# Antibody variants against a DUF1493 domain-containing protein

The target is a DUF1493 domain-containing protein from Enterobacterales.

Target sequence: MVNQGQDVEKEVFKLVETYNGRSLFSRKRFELRHDTDLNEDFRMAPEDAYELMESYVDKFDINPKTIHFERYFPESFSDPHDPLTIQLLIDSANAGRWLGK

Starting antibody Fv, numbered sequentially along each chain: VH: QVQLQQSGPRLVRPSQTLSLTCAISGDASIDDFNGWSWIRQSPSRGLEWLGRTKQLFRWRNDYAVSVKSRITVNPDTSRNQFTLQLNSVTPEDTALYYCARIKLLRYSLIKNYFDYWGQGTLVTVSS VL: QSALTQPASVSGSPGQSITISCTGTSSDVEYFNYVNWYQQHPDKAPKVLLYEVSKRPSGVSSRFSGSKSGNTASLTISGLQAEDQADYHCSSALNRYTQVFGGGTKLTVL

This is the structural model for those sequences.
């Protein structure tokens, strides 16, 4: 069994990285960091973020009913949102439960 | 226990829309994070999955390629039911139609099975 | 053409064992590891027998077992009984977005 904390971090970055360059405009590859907000910074389409979160909860066995997706990707783009950061994904996976709002 | 009760017309003319309803009762709500599917069966093609609606974080629909341009599956949370609409039907759409619940295993879209089925509705598409 | 191939029919005598195969079209399809089996008696909806290749839901007899080798999943029915005469269907996710059924196998108990 490998180091769980380091494996989780690498797996979360790997998962998010698969969406790097999927944008129709693909202006450049984004440098992902722990504080990267998948909505505000990485600017994922809501459908891609939904797909990512489906893979994430399956991979890390996190109950999706505790995740309020609309808090991070509201239907109106002008509405305020909570940050969906890579660090939040890592911390939640290490905790085995969703740590966001 | 979960019950799926189907309703809808049994005869549909070519080029019209086939519409079926599946009502959910018992120990289940359409708001569960399970999926809700339509499947049809004919002697020549066996069981054929048509599509689903599901809610993990929000409602998403997925459809079989063979019917994707003609199908809509809609949840109706206020009536605890979901519907099938299949447009522009031809006699090849004649089949026994089932609704079914998809049981997701550990929130996986690929680790799942159909644990409850409706009673079936034989729909004939004919002039 | 279905991505899952089953024999059209199989037969056996009471008390014997029979096996029904379900073969995928690609050994690299990651989703084939989650094959399910359904039993369908005449004029009835299918009922799940096995999920995730070999797991039995509560209430399913241990006479039903499943296995996989390469891209072929197998349903084995031991101690064959008259009530086992039915159609048997395998299914799997084809990808994240779609599901597929095999063509079905009619089991006759002689």

All structures and binding effects described here are model predictions, not experimental findings.

## Trial 1: heavy F57M

With heavy F57M, predicted binding improves greatly over the starting design. In CDR-H2, heavy Phe57 lies against target Tyr50, Met53, Glu54, Val57, Pro64, Ile67 and Phe69, a largely hydrophobic patch. Methionine keeps these contacts except for target Val57 and Phe69. Meanwhile, target Glu54 trades a salt bridge with heavy Lys54 for a hydrogen bond with light Tyr97. A flexible chain may fit the patch more comfortably than a rigid ring. This variant becomes the incumbent, the best design so far.

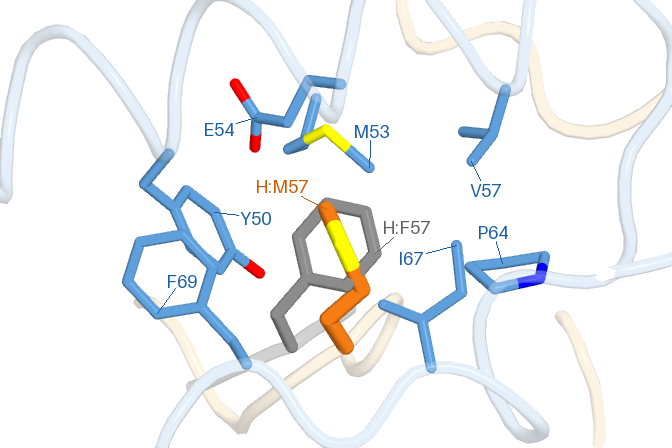
Heavy F57M, with the old side chain in gray, the new one in orange, and target residues including Tyr50, Met53 and Ile67 in blue. In every panel, a dashed line is a polar contact in that particular model; the text follows the consensus of the predictions, so the two can differ.

## Trial 2: heavy Q55Y

Introduced into the incumbent, heavy Q55Y is a predicted improvement for binding. Heavy Gln55 only grazes target Lys65, whereas tyrosine hydrogen-bonds to target His68. Nearby, heavy Met57 gains contact with target Val57 and a backbone-to-backbone hydrogen bond with target Phe69. The longer reach of tyrosine may help seat the loop, although some contacts elsewhere are lost. The swap is carried forward.

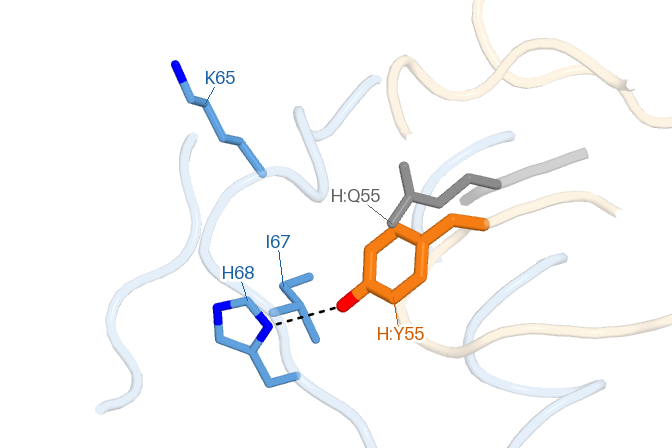
Heavy Q55Y beside target Lys65, Ile67 and His68.

## Trial 3: heavy K54H

For this binder, heavy K54H is predicted to hinder binding. Heavy Lys54 makes only marginal contact with target Tyr50 and Glu54, and histidine merely brushes the latter. Losing a positive charge near an acidic residue could be the cost, but contacts elsewhere are both gained and lost and offer no clear explanation. The incumbent keeps lysine.

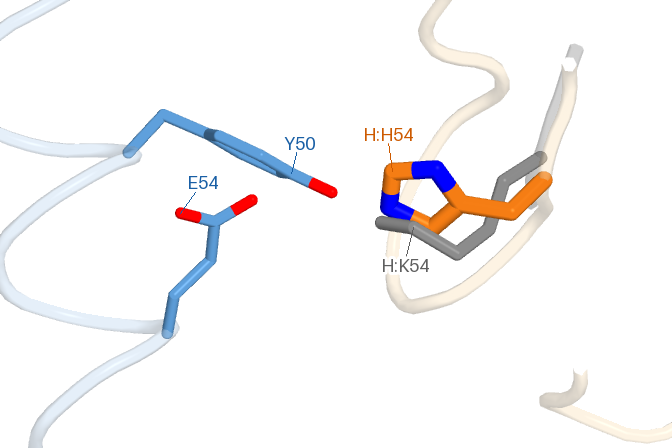
Heavy K54H near target Tyr50 and Glu54.

## Trial 4: heavy R106F/light Y97F

If heavy R106F/light Y97F is applied, binding is expected to fall sharply. In CDR-H3, heavy Arg106 gives up its salt bridge with target Asp61, and in CDR-L3, light Tyr97 gives up its hydrogen bond to target Glu54. Both phenylalanines are left with little contact. Nonpolar rings probably make poor partners for these carboxylates, although the loss cannot be divided between the swaps. Neither is kept.

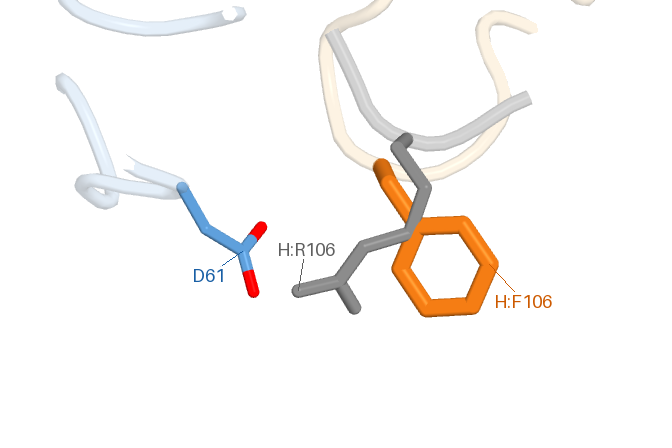
Heavy R106F near target Asp61.

## Trial 5: heavy F33I/light Y97R

With heavy F33I/light Y97R, modelled binding weakens. Isoleucine at heavy position 33 in CDR-H1 rests against target Pro64 and Lys65, as phenylalanine does. Light Arg97 loses the tyrosine's hydrogen bond to target Glu54 and only skims target Glu51. Heavy Met57 also loses its backbone bond to target Phe69. Either swap could be responsible, and the incumbent stands.

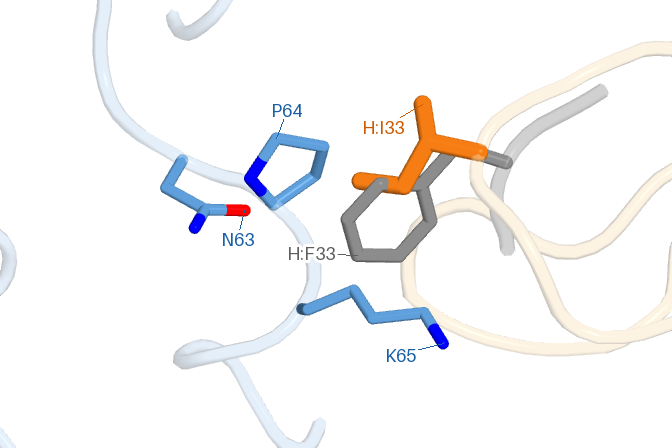
Heavy F33I beside target Asn63, Pro64 and Lys65.

## Trial 6: heavy M57L

Introduced into the incumbent, heavy M57L is a predicted setback for binding. Leucine covers most of the same hydrophobic patch but loses the contact with target Val57 and the backbone bond to target Phe69. Both side chains are nonpolar, so shape is the likelier cause: branched leucine may adapt less well than unbranched methionine. Methionine stays.

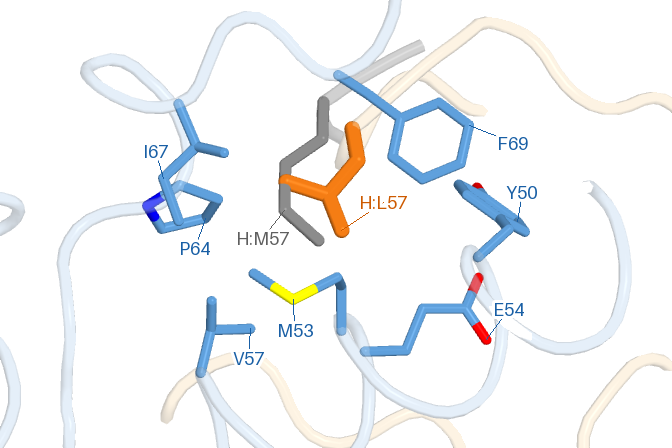
Heavy M57L among target Tyr50, Met53, Val57, Ile67 and Phe69.

## Trial 7: light Y97P

For this binder, light Y97P hinders computed binding. The hydrogen bond from light Tyr97 to target Glu54 disappears, and proline finds no lasting contact. Neighboring light Arg96 also loses its hydrogen bond to target Ser55. This single swap suggests that a polar group reaching the target matters here, though proline may also distort the loop. The swap is dropped.

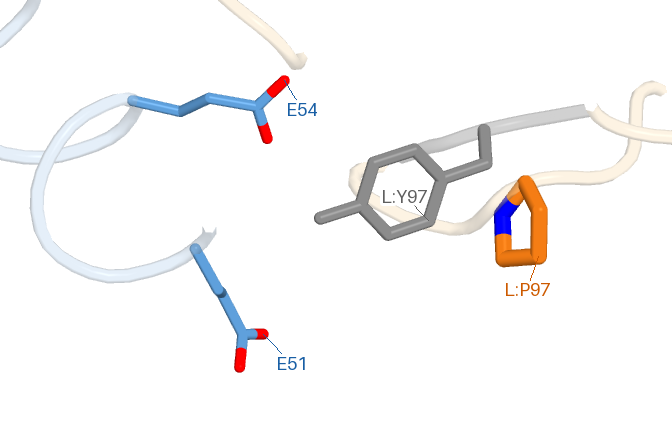
Light Y97P near target Glu51 and Glu54.

## Trial 8: heavy M57F

If heavy M57F is applied, restoring the starting residue, predicted binding drops steeply. Phenylalanine touches everything that methionine does but lacks the backbone bond to target Phe69. Light Arg96 and Tyr97 also lose their hydrogen bonds to target Ser55 and Glu54, respectively. The bulkier ring may fill the patch at the expense of polar contacts elsewhere. The incumbent is unchanged.

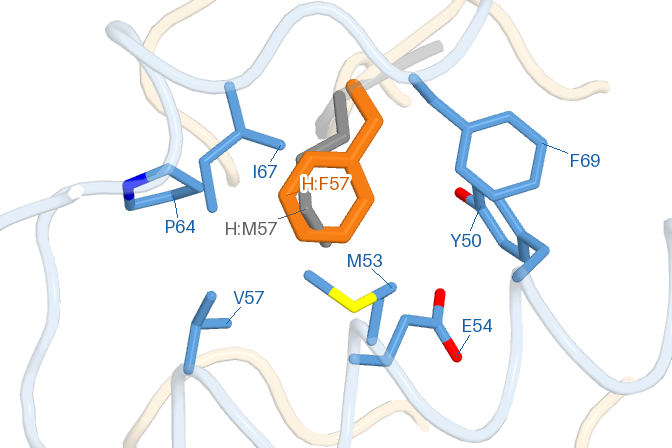
Heavy M57F among target Tyr50, Met53, Glu54, Pro64 and Phe69.

## Trial 9: heavy R58W

With heavy R58W, predicted binding weakens. Heavy Arg58 forms a salt bridge with target Glu47 while lying against target Tyr50 and Phe69. Tryptophan keeps the aromatic neighbors and adds target Pro46, but cannot pair with the charge. The added surface apparently fails to compensate, even with a new salt bridge between light Arg96 and target Glu51. Arginine is retained.

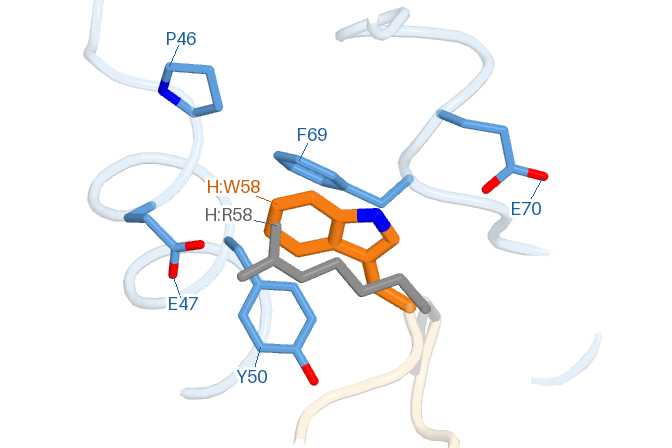
Heavy R58W beside target Pro46, Glu47, Tyr50 and Phe69.

## Trial 10: heavy S108A/L109P

Introduced together, heavy S108A/L109P is an improvement for modelled binding. In CDR-H3, heavy Ala108 settles against target Asp58, which serine hardly reaches, while heavy Pro109 gives up most of leucine's contact with target Glu54. Heavy Arg106 gains a salt bridge with target Asp58 and a hydrogen bond to its backbone, and heavy Tyr107 leaves target Ile62 and Asn63. The pair may reshape the loop toward the aspartate, but neither swap can be credited alone. Both enter the incumbent.

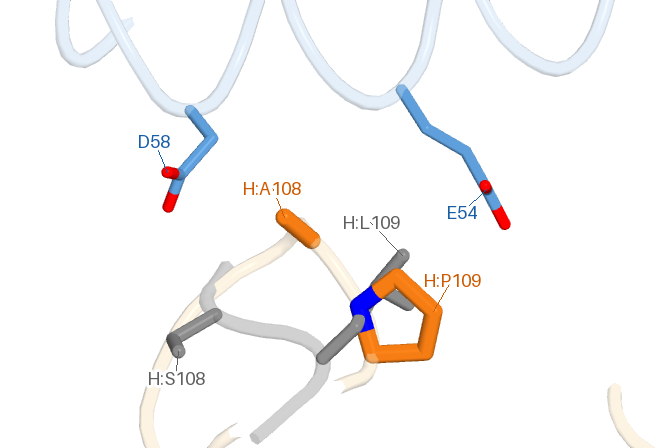
Heavy S108A/L109P beside target Glu54 and Asp58.

## Trial 11: heavy M57L/light Y97N

For the new incumbent, heavy M57L/light Y97N is predicted to hinder binding severely. Heavy Leu57 again misses target Val57, though this time the backbone bond to target Phe69 survives. Light Asn97 makes no stable contact, probably being too short to reach target Glu54 as tyrosine does. Heavy Tyr55 also loses its bond to target His68. Both swaps may contribute, and neither is carried forward.

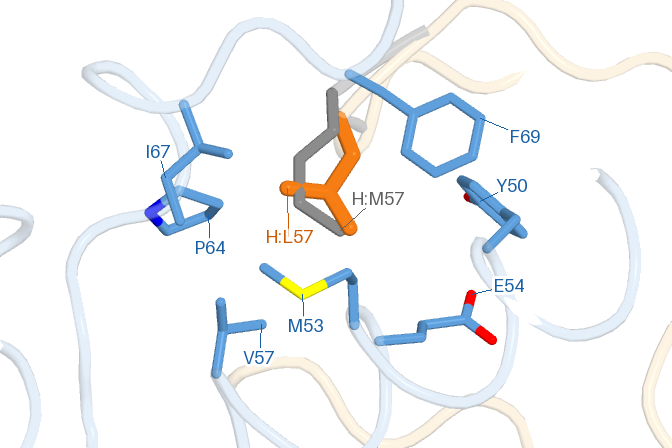
Heavy M57L with target Tyr50, Met53, Val57, Pro64 and Phe69.

## Trial 12: heavy M57F

If heavy M57F is applied to this incumbent, binding is expected to go down. The ring covers the same target residues as methionine, but the backbone bond to target Phe69 is lost. Heavy Tyr55 no longer bonds to target His68, and heavy Arg58 parts from target Phe69. As in trial 8, phenylalanine seems to unsettle the contacts around it. Methionine remains.

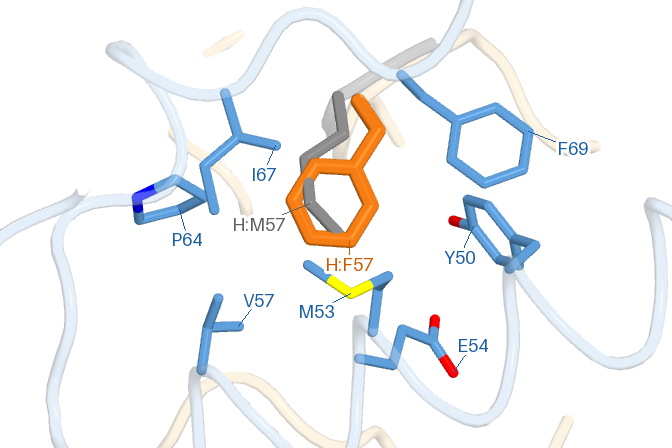
Heavy M57F with target Tyr50, Val57, Ile67 and Phe69.

## Trial 13: heavy A108S/light Y97R

With heavy A108S/light Y97R, predicted binding holds about steady. Heavy Ser108 replaces alanine's packing against target Asp58 with a backbone hydrogen bond. Light Arg97 forms a salt bridge with target Glu54 in place of tyrosine's hydrogen bond and packing. That bridge is absent in trial 5, so arginine may be an adequate substitute when it engages the glutamate, although the two swaps could also offset each other. The incumbent stands.

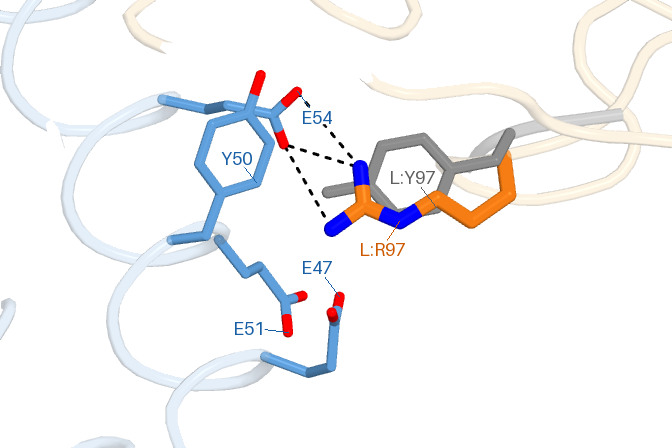
Light Y97R near target Glu47, Tyr50, Glu51 and Glu54.

## Trial 14: heavy Y107H

Introduced into the incumbent, heavy Y107H is a major setback for predicted binding. Heavy Tyr107 lies across target Val57, Asp58 and Pro64. Histidine hydrogen-bonds to target Asp61 and the backbone of target Asp58, but leaves the valine and proline. Heavy Phe33 also loses target Pro64 and Lys65. The new polar bonds appear to be a poor exchange for the larger ring's hydrophobic contact, and the swap is dropped.

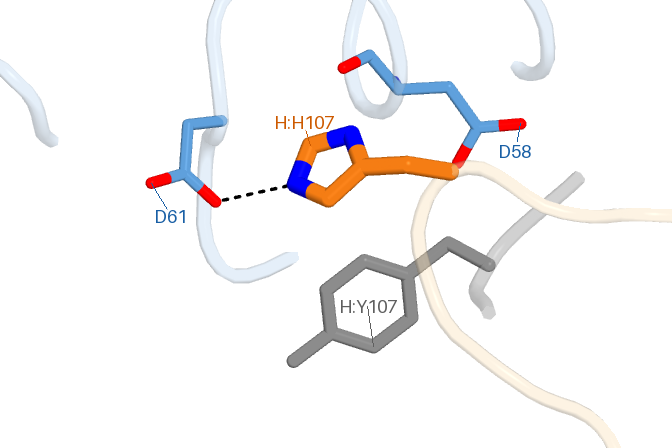
Heavy Y107H near target Asp58 and Asp61, with the old binder laid onto the new pose.

## Trial 15: heavy R58N/light R96Y

For this binder, heavy R58N/light R96Y greatly hinders computed binding. In the incumbent, heavy Arg58 pairs with target Glu47, while light Arg96 pairs with target Glu54 and hydrogen-bonds to target Ser55 and the backbone of target Glu51. The variant cannot be placed reliably on the target, so its contacts are unknown. Removing two positive charges that face an acidic surface is a plausible cause. Both arginines are kept.

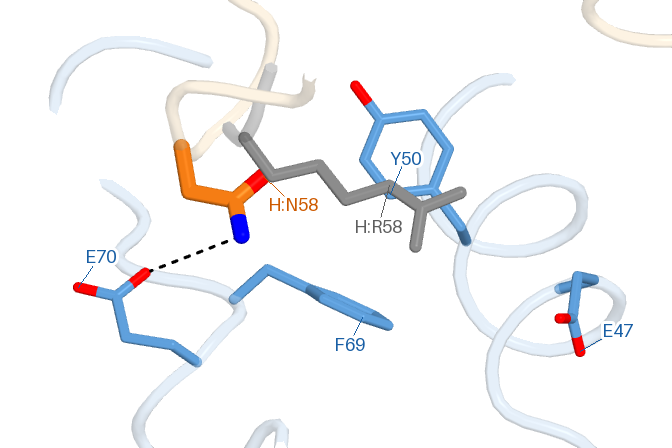
Heavy R58N with target Glu47, Tyr50, Phe69 and Glu70.

## Trial 16: heavy L56V

If heavy L56V is applied, binding is expected to stay roughly flat. Like leucine, valine touches target Pro64 and hydrogen-bonds through its backbone to target Tyr50. Heavy Lys54 gains a hydrogen bond to that same tyrosine. A backbone bond needs no particular side chain, which may explain why the smaller residue is tolerated. The incumbent keeps leucine.

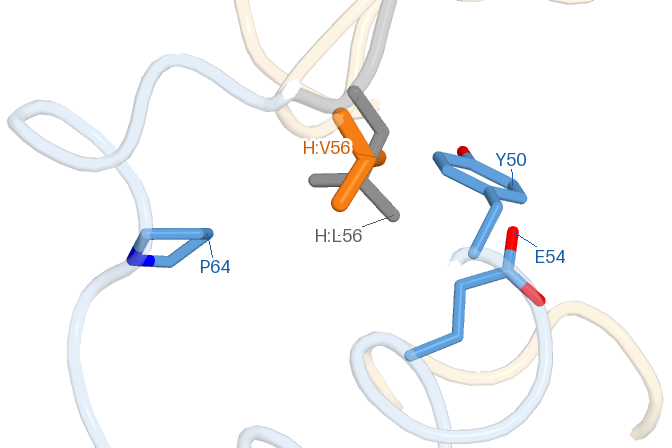
Heavy L56V beside target Tyr50, Glu54 and Pro64.

## Trial 17: heavy A108K

With heavy A108K, modelled binding is essentially unchanged. Lysine rests against target Asp58 as alanine does, without forming a salt bridge. Target Glu54 gains contact with heavy Pro109 but loses its salt bridge with heavy Lys54. An added positive charge seems to offer little when it does not pair with the nearby acid. Alanine stays.

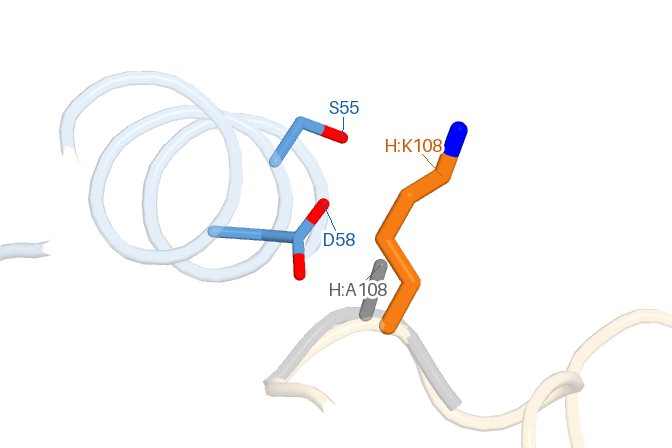
Heavy A108K near target Ser55 and Asp58.

## Trial 18: heavy Y107T

Introduced into the incumbent, heavy Y107T is a large predicted setback for binding. Threonine keeps the backbone hydrogen bond to target Asp58 but loses the ring's packing against target Val57, Asp58 and Pro64. Heavy Arg106 also loses its salt bridge and hydrogen bond to target Asp58. Together with trial 14, this suggests that tyrosine both covers hydrophobic surface and braces its neighbors. The swap is not kept.

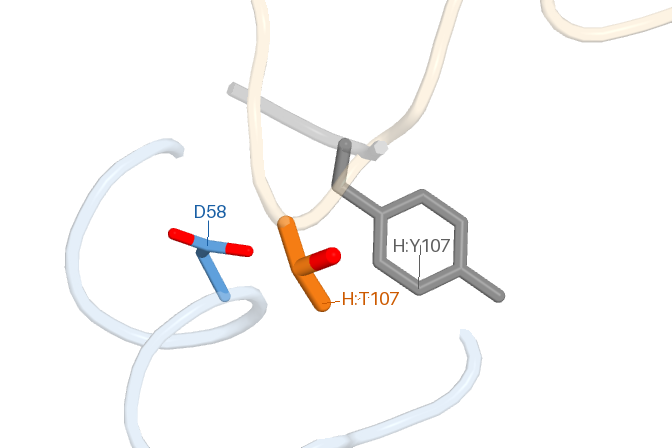
Heavy Y107T near target Asp58, with the old binder laid onto the new pose.

## Final design: heavy Q55Y/F57M/S108A/L109P

The best design overall is the incumbent from trial 10, which carries heavy Q55Y/F57M/S108A/L109P and the starting light chain. It is predicted to bind far better than the start, and its interface is modelled with confidence.

Final sequence: VH: QVQLQQSGPRLVRPSQTLSLTCAISGDASIDDFNGWSWIRQSPSRGLEWLGRTKYLMRWRNDYAVSVKSRITVNPDTSRNQFTLQLNSVTPEDTALYYCARIKLLRYAPIKNYFDYWGQGTLVTVSS VL: QSALTQPASVSGSPGQSITISCTGTSSDVEYFNYVNWYQQHPDKAPKVLLYEVSKRPSGVSSRFSGSKSGNTASLTISGLQAEDQADYHCSSALNRYTQVFGGGTKLTVL

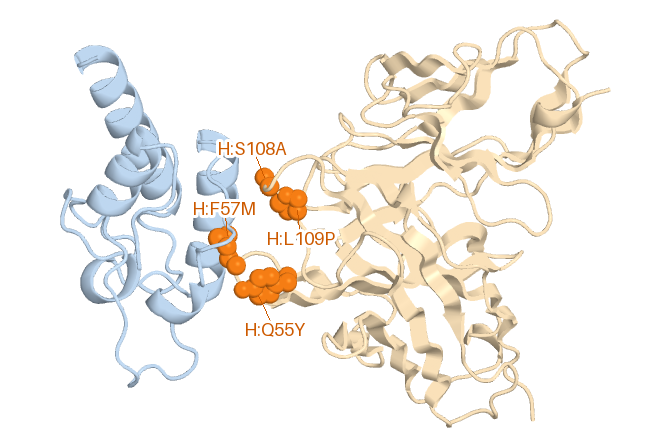
The final complex, with the target in pale blue, the binder in pale orange and the side chains that differ from the start as orange spheres.

## What this target wants from a binder

The predictions favor well-fitted hydrophobic contacts flanked by partners for the target's acidic residues. At heavy position 57, flexible methionine suits the patch around target Tyr50, Met53, Val57 and Ile67 better than leucine or phenylalanine. At heavy position 107, tyrosine across target Val57 and Pro64 is strongly preferred to histidine or threonine. Tyrosine is also favored over glutamine at heavy position 55, where it reaches target His68.

Around these residues, the models favor positive side chains: heavy Arg58 at target Glu47, heavy Lys54 and light Arg96 at target Glu54, and heavy Arg106 at target Asp58 and Asp61. Support for light Arg96 and heavy Arg106 comes only from paired swaps, and heavy Arg60, which also pairs with target Glu47, is untested. Light position 97 appears to need a long polar side chain that engages target Glu54, such as tyrosine or possibly arginine.

Heavy Ala108 and Pro109 are favored as a pair, although heavy position 108 also accepts lysine, much as heavy position 56 accepts valine. The predictions argue against removing the paired positive charges, placing short or nonpolar residues at light position 97, shrinking heavy Tyr107, or replacing heavy Met57 with a branched or aromatic side chain.